Substitutions in a minibinder against a bacterial universal stress protein

The target is a bacterial universal stress protein: MFKHILLPTDGTALSQSAIAKGIEFAKSIGARVTGLHVAPEFEPIAYDGLMPVDPITDEQFAEEVRARGMTYLAAIERAAQEAGVPCETVFTTGHHPFEVIIRTAQERGCDLIVMASHGRRGIASLLLGGETMRVLTHTKIPVLVFR

The starting minibinder is: MREVIYKNDNYEVTADDETIEVPLKAPGFEPIILKMPKKELLDEDGNIKEDFQRILDGLLSLVLKNR

All structures and outcomes here come from comparing computed predictions of the complex, and none is measured.

The first variant changes the binder's methionine 36 to arginine and lysine 49 to methionine, both in loops. Met36 rests against the target's Phe2 and Pro142, while Lys49 has no lasting contact. The variant is predicted to bind far more weakly, so the starting design remains the running best. It cannot be placed reliably on the target. A charge may be unwelcome on that nonpolar patch, though either substitution could be responsible.

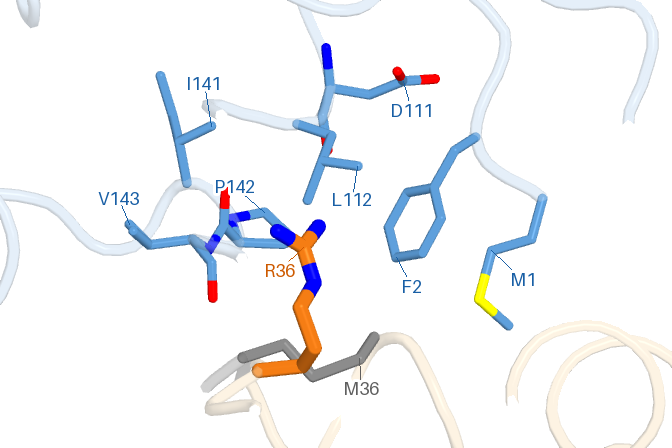
Methionine 36 to arginine, overlaid on the earlier pose, with the old side chain gray, the new one orange and target residues including Phe2 and Pro142 blue. In every panel, a dashed line is a polar contact in that particular model; the text follows the consensus of the predictions, so the two can differ.

In the binder's helix, leucine 62 becomes glutamine. The leucine touches the target's Glu24, Phe25 and Phe146. This variant underperforms the running best in silico. Its position on the target is uncertain, plausibly because a polar amide is a poor partner for the aromatic rings.

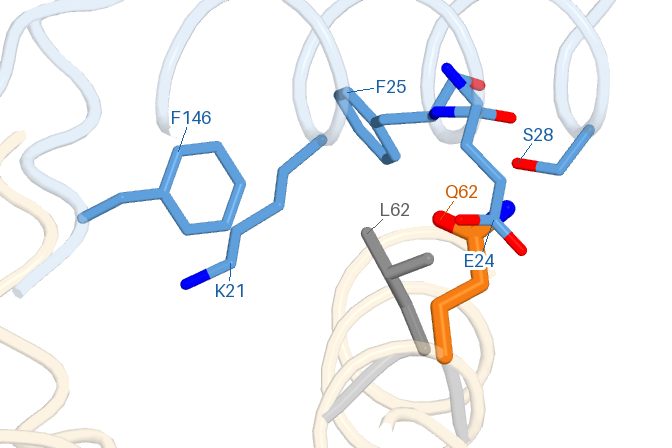
Leucine 62 to glutamine, overlaid on the earlier pose, near target Glu24, Phe25 and Phe146.

Leucine 62 to isoleucine alters the same contact with target Glu24, Phe25 and Phe146. The variant is predicted to bind more tightly and becomes the running best. Ile62 keeps Glu24 and Phe25 but gives up Phe146, so added contact does not explain the gain. Its differently branched hydrocarbon may simply fit better.

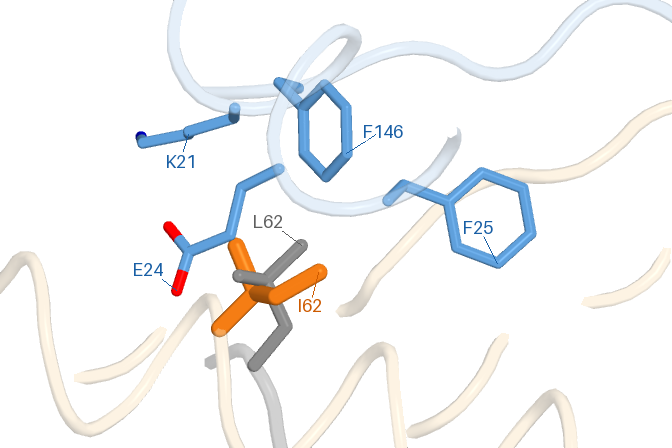
Leucine 62 to isoleucine, beside target Lys21, Glu24, Phe25 and Phe146.

Next, proline 31 to glutamate is paired with isoleucine 62 to leucine. Pro31, in a binder loop, grazes the target's Arg147, and Ile62 meets its Glu24 and Phe25. In silico, the pair underperforms the running best. Glu31 forms a salt bridge and a backbone hydrogen bond with Arg147, but the binder shifts, parting its Glu30 from Arg147 and its Met36 from target Phe2. Restoring the less favored leucine probably contributes, although it keeps the same partners.

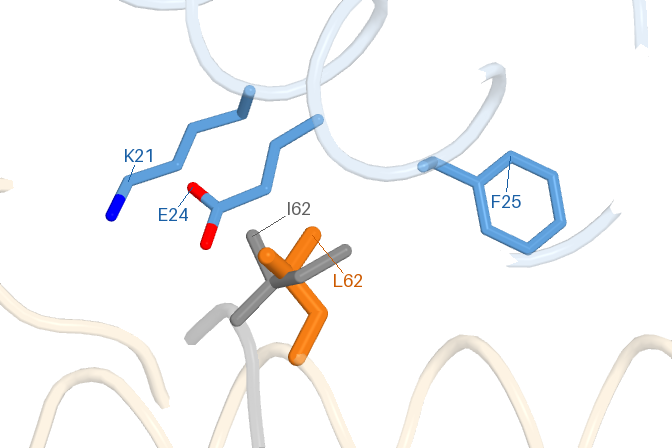
Isoleucine 62 to leucine, beside target Lys21, Glu24 and Phe25.

Isoleucine 62 to lysine puts a positive charge where the binder meets the target's Glu24 and Phe25. Predicted binding is far weaker, and no dependable arrangement of the complex emerges. Lysine could in principle pair with Glu24, but compact nonpolar contact with Phe25 seems to matter more.

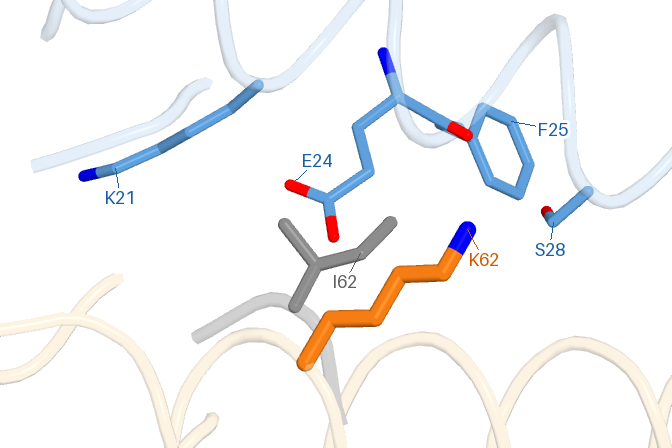
Isoleucine 62 to lysine, overlaid on the earlier pose, near target Glu24 and Phe25.

Another variant combines glutamate 30 to aspartate with leucine 59 to phenylalanine. The binder's loop residue Glu30 lies against target Arg147, and its helical Leu59 against target Phe25 and Leu144. The combination is predicted to bind more weakly. Its placement is too uncertain to assign contacts. Aspartate may be too short, or the ring too bulky for the space leucine fills.

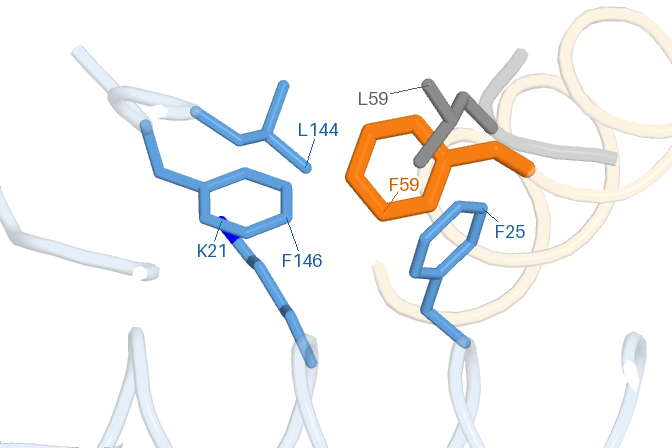
Leucine 59 to phenylalanine, among target Phe25, Leu144 and Phe146.

Glutamate 40 to alanine comes with asparagine 66 to aspartate. Glu40, in a binder loop, brushes the target's Met1, while Asn66, in the helix, hydrogen bonds to target Glu24. This variant underperforms in silico. Ala40 still brushes Met1, Asp66 forms a salt bridge with target Lys21, and binder Ile33 gains contact with target Leu128 and Val145. Trading the bond to Glu24 for a nearby like charge may outweigh those gains.

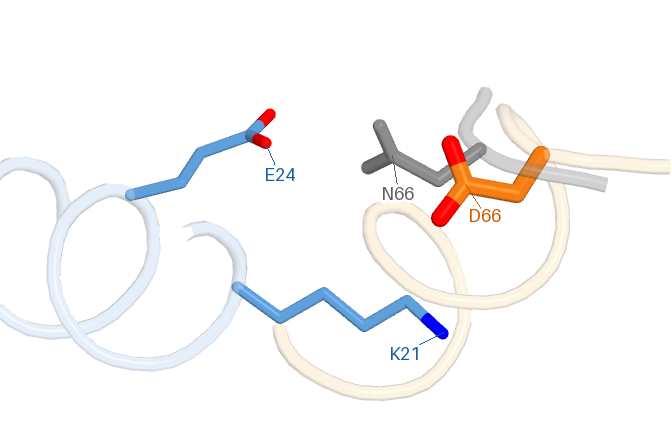
Asparagine 66 to aspartate, with target Lys21 and Glu24.

Within the binder's helix, leucine 60 changes to valine and asparagine 66 to histidine. Leu60 has no regular partner on the target, and Asn66 has its hydrogen bond to Glu24. The result outperforms the running best in silico by a wide margin, and both substitutions carry forward. His66 keeps that bond and also leans on target Lys21, while binder Ile33 and Val63 pick up target Arg147 and Phe146, respectively. A ring that can both pack and hydrogen bond is a plausible cause, but Val60, though off the interface, could help indirectly.

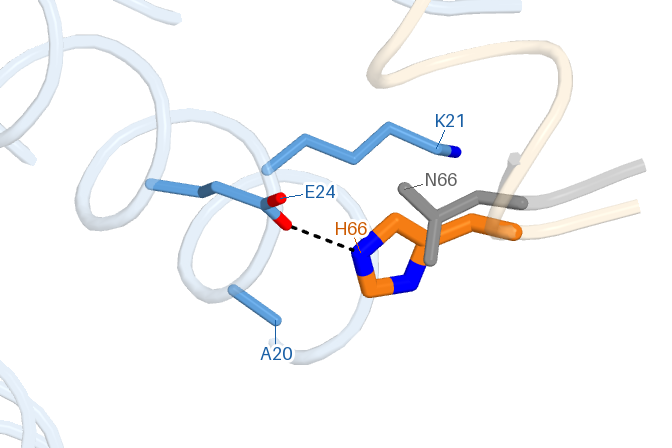
Asparagine 66 to histidine, with target Ala20, Lys21 and Glu24.

On the binder's strands, glutamate 21 becomes isoleucine and isoleucine 32 becomes threonine. Glu21 makes no consistent target contact, and Ile32 only skims the target's Leu144 and Val145. The variant is predicted to bind much more weakly. Ile21 stays off the interface and Thr32 meets target Phe146, but binder Ile33, Ile62 and Val63 lose target Arg147, Lys21 and Phe146, respectively. A smaller, more polar residue at 32 may unsettle the surrounding packing.

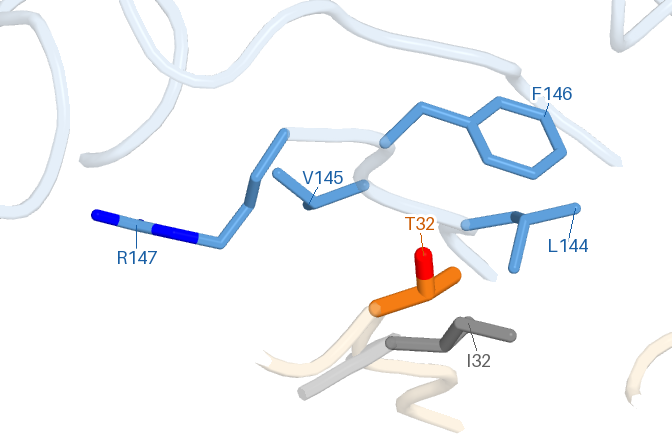
Isoleucine 32 to threonine, alongside target Leu144 through Arg147.

Glutamate 30 to tyrosine and isoleucine 62 to tyrosine are tried together. The binder's Glu30 touches target Arg147, and Ile62 now touches target Lys21, Glu24 and Phe25. In silico, this variant underperforms badly. Tyr30 stays against Arg147, but Tyr62 loses Phe25, and other contacts rearrange, with binder Lys35 losing its hydrogen bond to target Leu136. This fits a preference for a compact hydrocarbon at 62, though Tyr30 may share the blame.

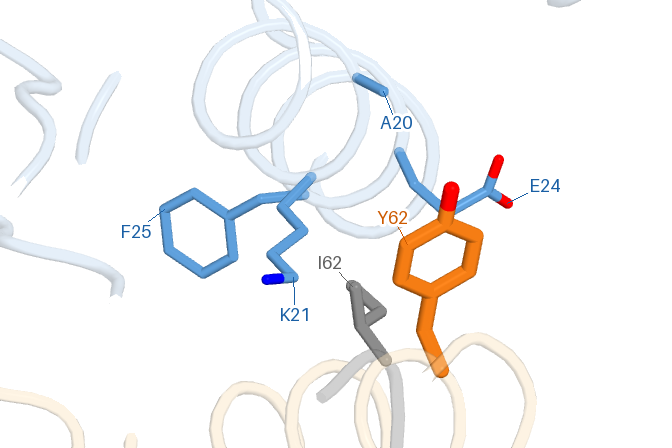
Isoleucine 62 to tyrosine, near target Lys21, Glu24 and Phe25.

The next variant changes glycine 58 to isoleucine and leucine 64 to lysine. Both lie in the binder's helix, and neither original residue consistently reaches the target. Tighter binding is predicted, making this the running best. Ile58 settles against target Phe25 and Ser28, binder Ile55 gains target Phe2, and Lys64 stays off the interface. Isoleucine probably fills space that glycine leaves empty, although its effect is not separated from that of Lys64.

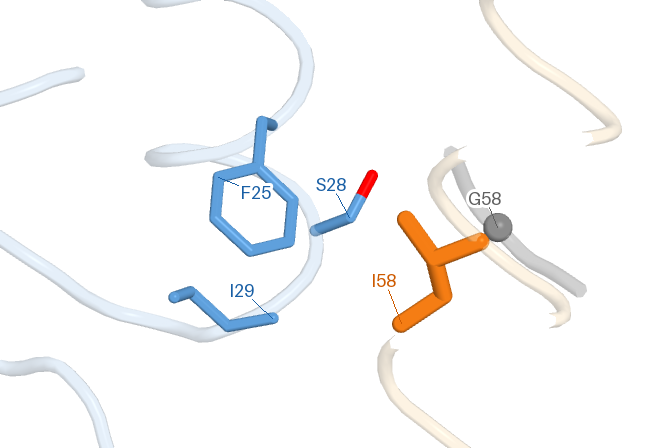
Glycine 58 to isoleucine, with target Phe25, Ser28 and Ile29.

Isoleucine 32 to threonine is now paired with leucine 56 to isoleucine. The binder's Ile32 lightly contacts target Leu144 and Val145, while its helical Leu56 has no stable target partner. The pair is predicted to bind far more weakly. Thr32 reaches target Phe146 as binder Leu59 loses it, and Ile56 remains uninvolved. New contacts elsewhere with target Met1, Phe2 and Lys140 apparently do not compensate.

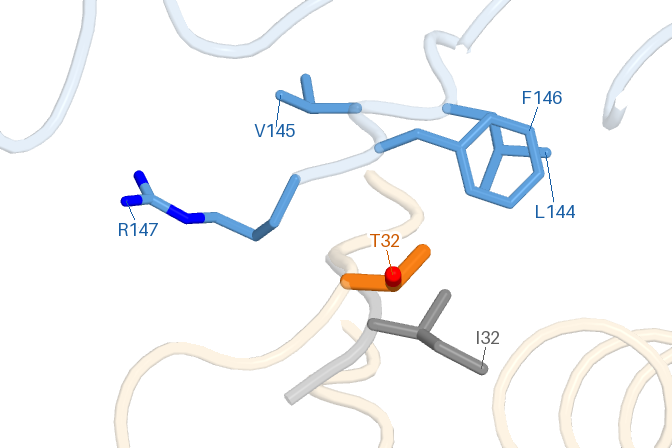
Isoleucine 32 to threonine, next to target Leu144, Val145 and Phe146.

Phenylalanine 52 to leucine alters a binder helix residue that has no persistent target contact in the running best. The variant greatly underperforms in silico. Leu52 gains a contact with target Met1, so the interface does not explain the loss. The larger ring may support the binder's own fold.

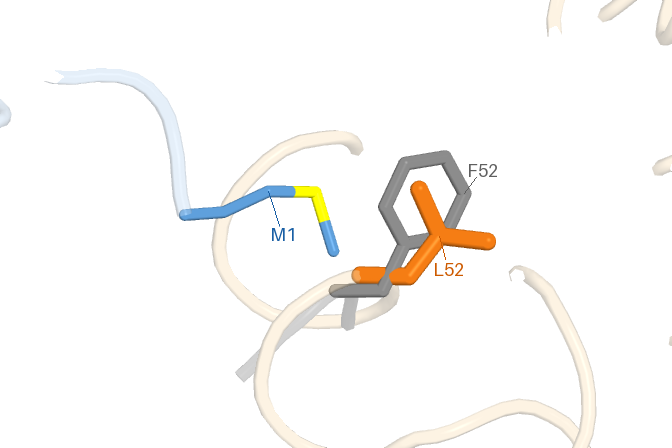
Phenylalanine 52 to leucine, beside target Met1.

Glutamate 30 to leucine is combined with isoleucine 32 to threonine. In the running best, Glu30 forms a salt bridge with target Arg147, and Ile32 grazes target Leu144 and Val145. Much weaker binding is predicted. Leu30 still touches Arg147 but cannot pair with its charge, and Thr32 again meets target Phe146. Both the lost salt bridge and the smaller residue at 32 could contribute.

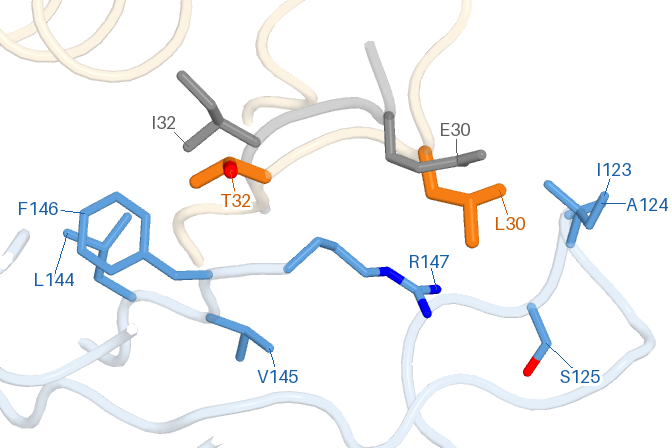
Glutamate 30 to leucine and isoleucine 32 to threonine, with target residues including Phe146 and Arg147.

On its own, isoleucine 32 to valine removes one carbon from the binder side chain that skims target Leu144 and Val145. This variant is predicted to bind far more weakly. Val32 keeps those light contacts, while binder Ile55 loses target Phe2, a small visible change for so large an effect. Since valine is nonpolar and shaped like threonine, the shared problem may be lost bulk that helps position the strand.

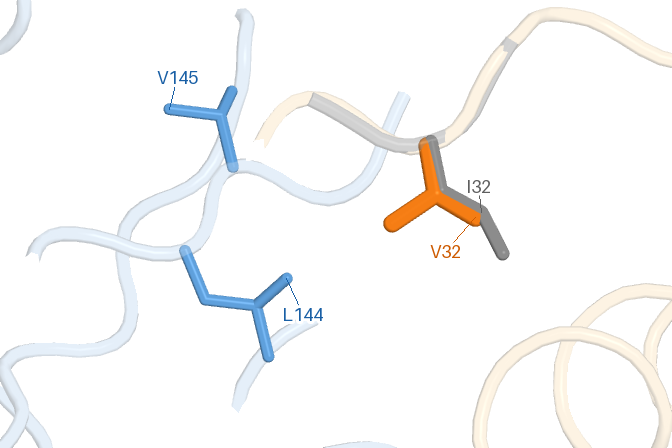
Isoleucine 32 to valine, beside target Leu144 and Val145.

In the binder's helix, isoleucine 55 becomes valine and leucine 59 becomes isoleucine. Ile55 sits against the target's Met1, Phe2 and Phe25, and Leu59 against its Phe25, Leu144 and Phe146. Together, the substitutions underperform the running best in silico. Val55 no longer reaches Phe2, and Ile59 loses Phe146, suggesting that these positions need enough reach to cover the aromatic surface.

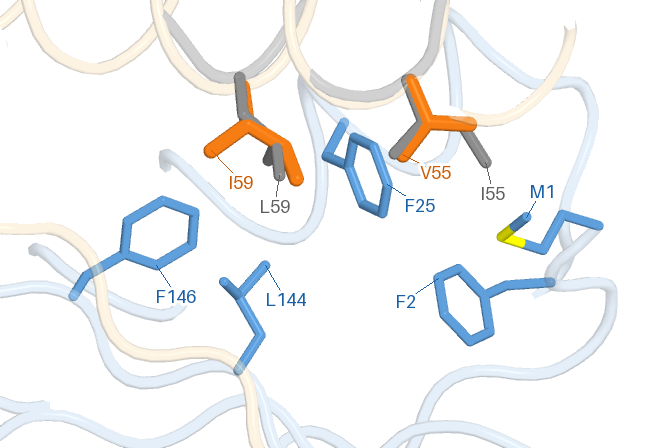
Leucine 59 to isoleucine and isoleucine 55 to valine, among target Phe2, Phe25 and Phe146.

Glutamate 30 to leucine and methionine 36 to valine both alter binder loops. Glu30 pairs with target Arg147, and Met36 rests on target Pro142. The variant is predicted to bind more weakly. Each new residue keeps its neighbor, but the salt bridge disappears. That is the most visible explanation, though the shorter valine may also carry a cost.

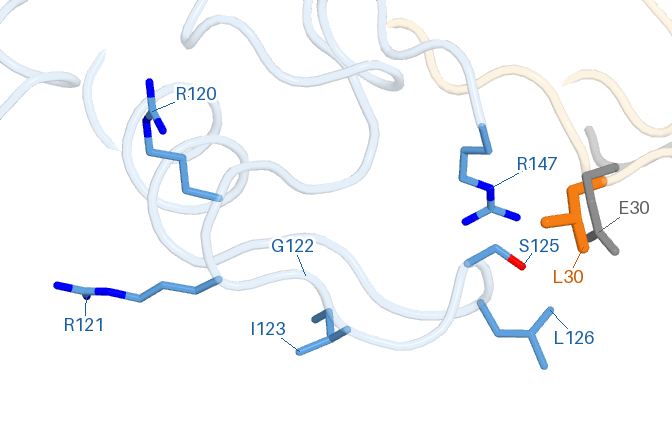
Glutamate 30 to leucine, with target Arg147 and the stretch from Arg120 to Leu126.

Isoleucine 32 to threonine is also tried with methionine 36 to valine, changing the binder's light contact with target Leu144 and Val145 and its packing against target Pro142. In silico, the variant underperforms by a large margin. Val36 keeps Pro142 and Thr32 meets target Phe146, but the binder shifts. Its Glu30 loses the salt bridge, and its Leu59 and Val63 leave Phe146. The result again fits a need for isoleucine's bulk at 32.

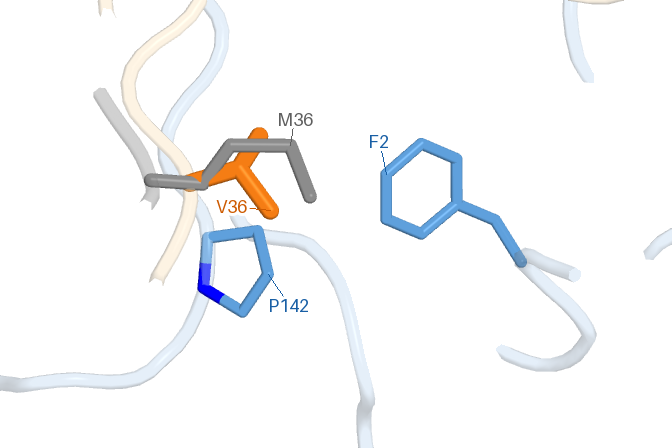
Methionine 36 to valine, near target Phe2 and Pro142.

Leucine 59 to valine shortens the binder side chain lying among target Phe25, Leu144 and Phe146. Predicted binding is weaker than for the running best. Val59 retains the same partners, so the contacts alone give no reason. It may fill the space less snugly, and valine generally suits a helix less well than leucine.

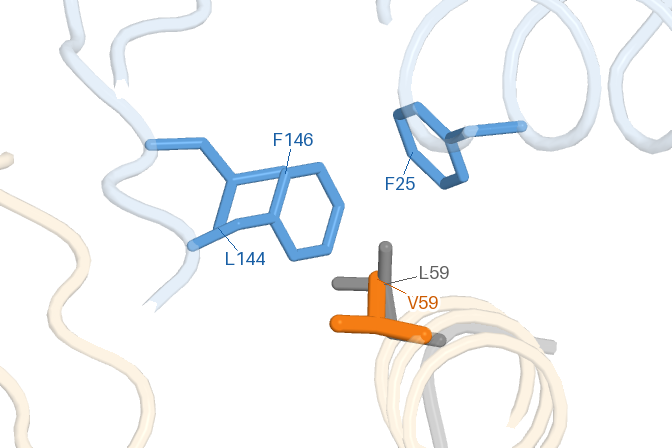
Leucine 59 to valine, among target Phe25, Leu144 and Phe146.

The best design overall carries glycine 58 to isoleucine, leucine 60 to valine, leucine 62 to isoleucine, leucine 64 to lysine and asparagine 66 to histidine. Its interface is modelled with confidence, and it is predicted to bind far more tightly than the starting design.

Its sequence is: MREVIYKNDNYEVTADDETIEVPLKAPGFEPIILKMPKKELLDEDGNIKEDFQRILDILVSIVKKHR

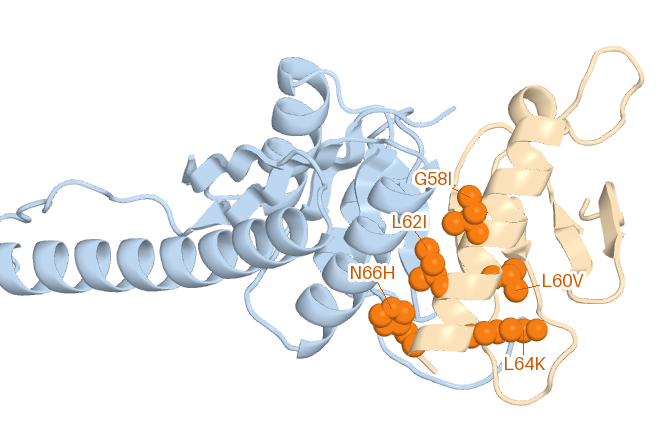
The final complex, with the target pale blue, the binder pale orange and side chains that differ from the start as orange spheres.

Against this target, the predictions favor a binder that pairs a strand with the target's strand and lays a helix over the neighboring nonpolar surface. Binder Ile33 and Lys35 make backbone hydrogen bonds to target Val145 and Val143, while Leu34 covers target Leu144. On either side, the favored design keeps glutamate at 30 for target Arg147 and methionine at 36 for target Pro142.

Along the binder's helix, the predictions favor aliphatic side chains around the target's Phe2, Phe25 and Phe146: isoleucine at 55, 58 and 62, leucine at 59 and valine at 63. Single substitutions back the choices at 59 and 62. At the polar edge, binder Lys65 and His66 offer target Glu24 a positive charge and a hydrogen bond.

The predictions disfavor shrinking binder Ile32 or Phe52, however little they touch the target, as well as shortening Leu59 or placing a polar or charged residue at 62. On the weaker evidence of paired substitutions, they also disfavor aromatic rings at 59 or 62, arginine at 36, aspartate at 66 and removing the charge at 30.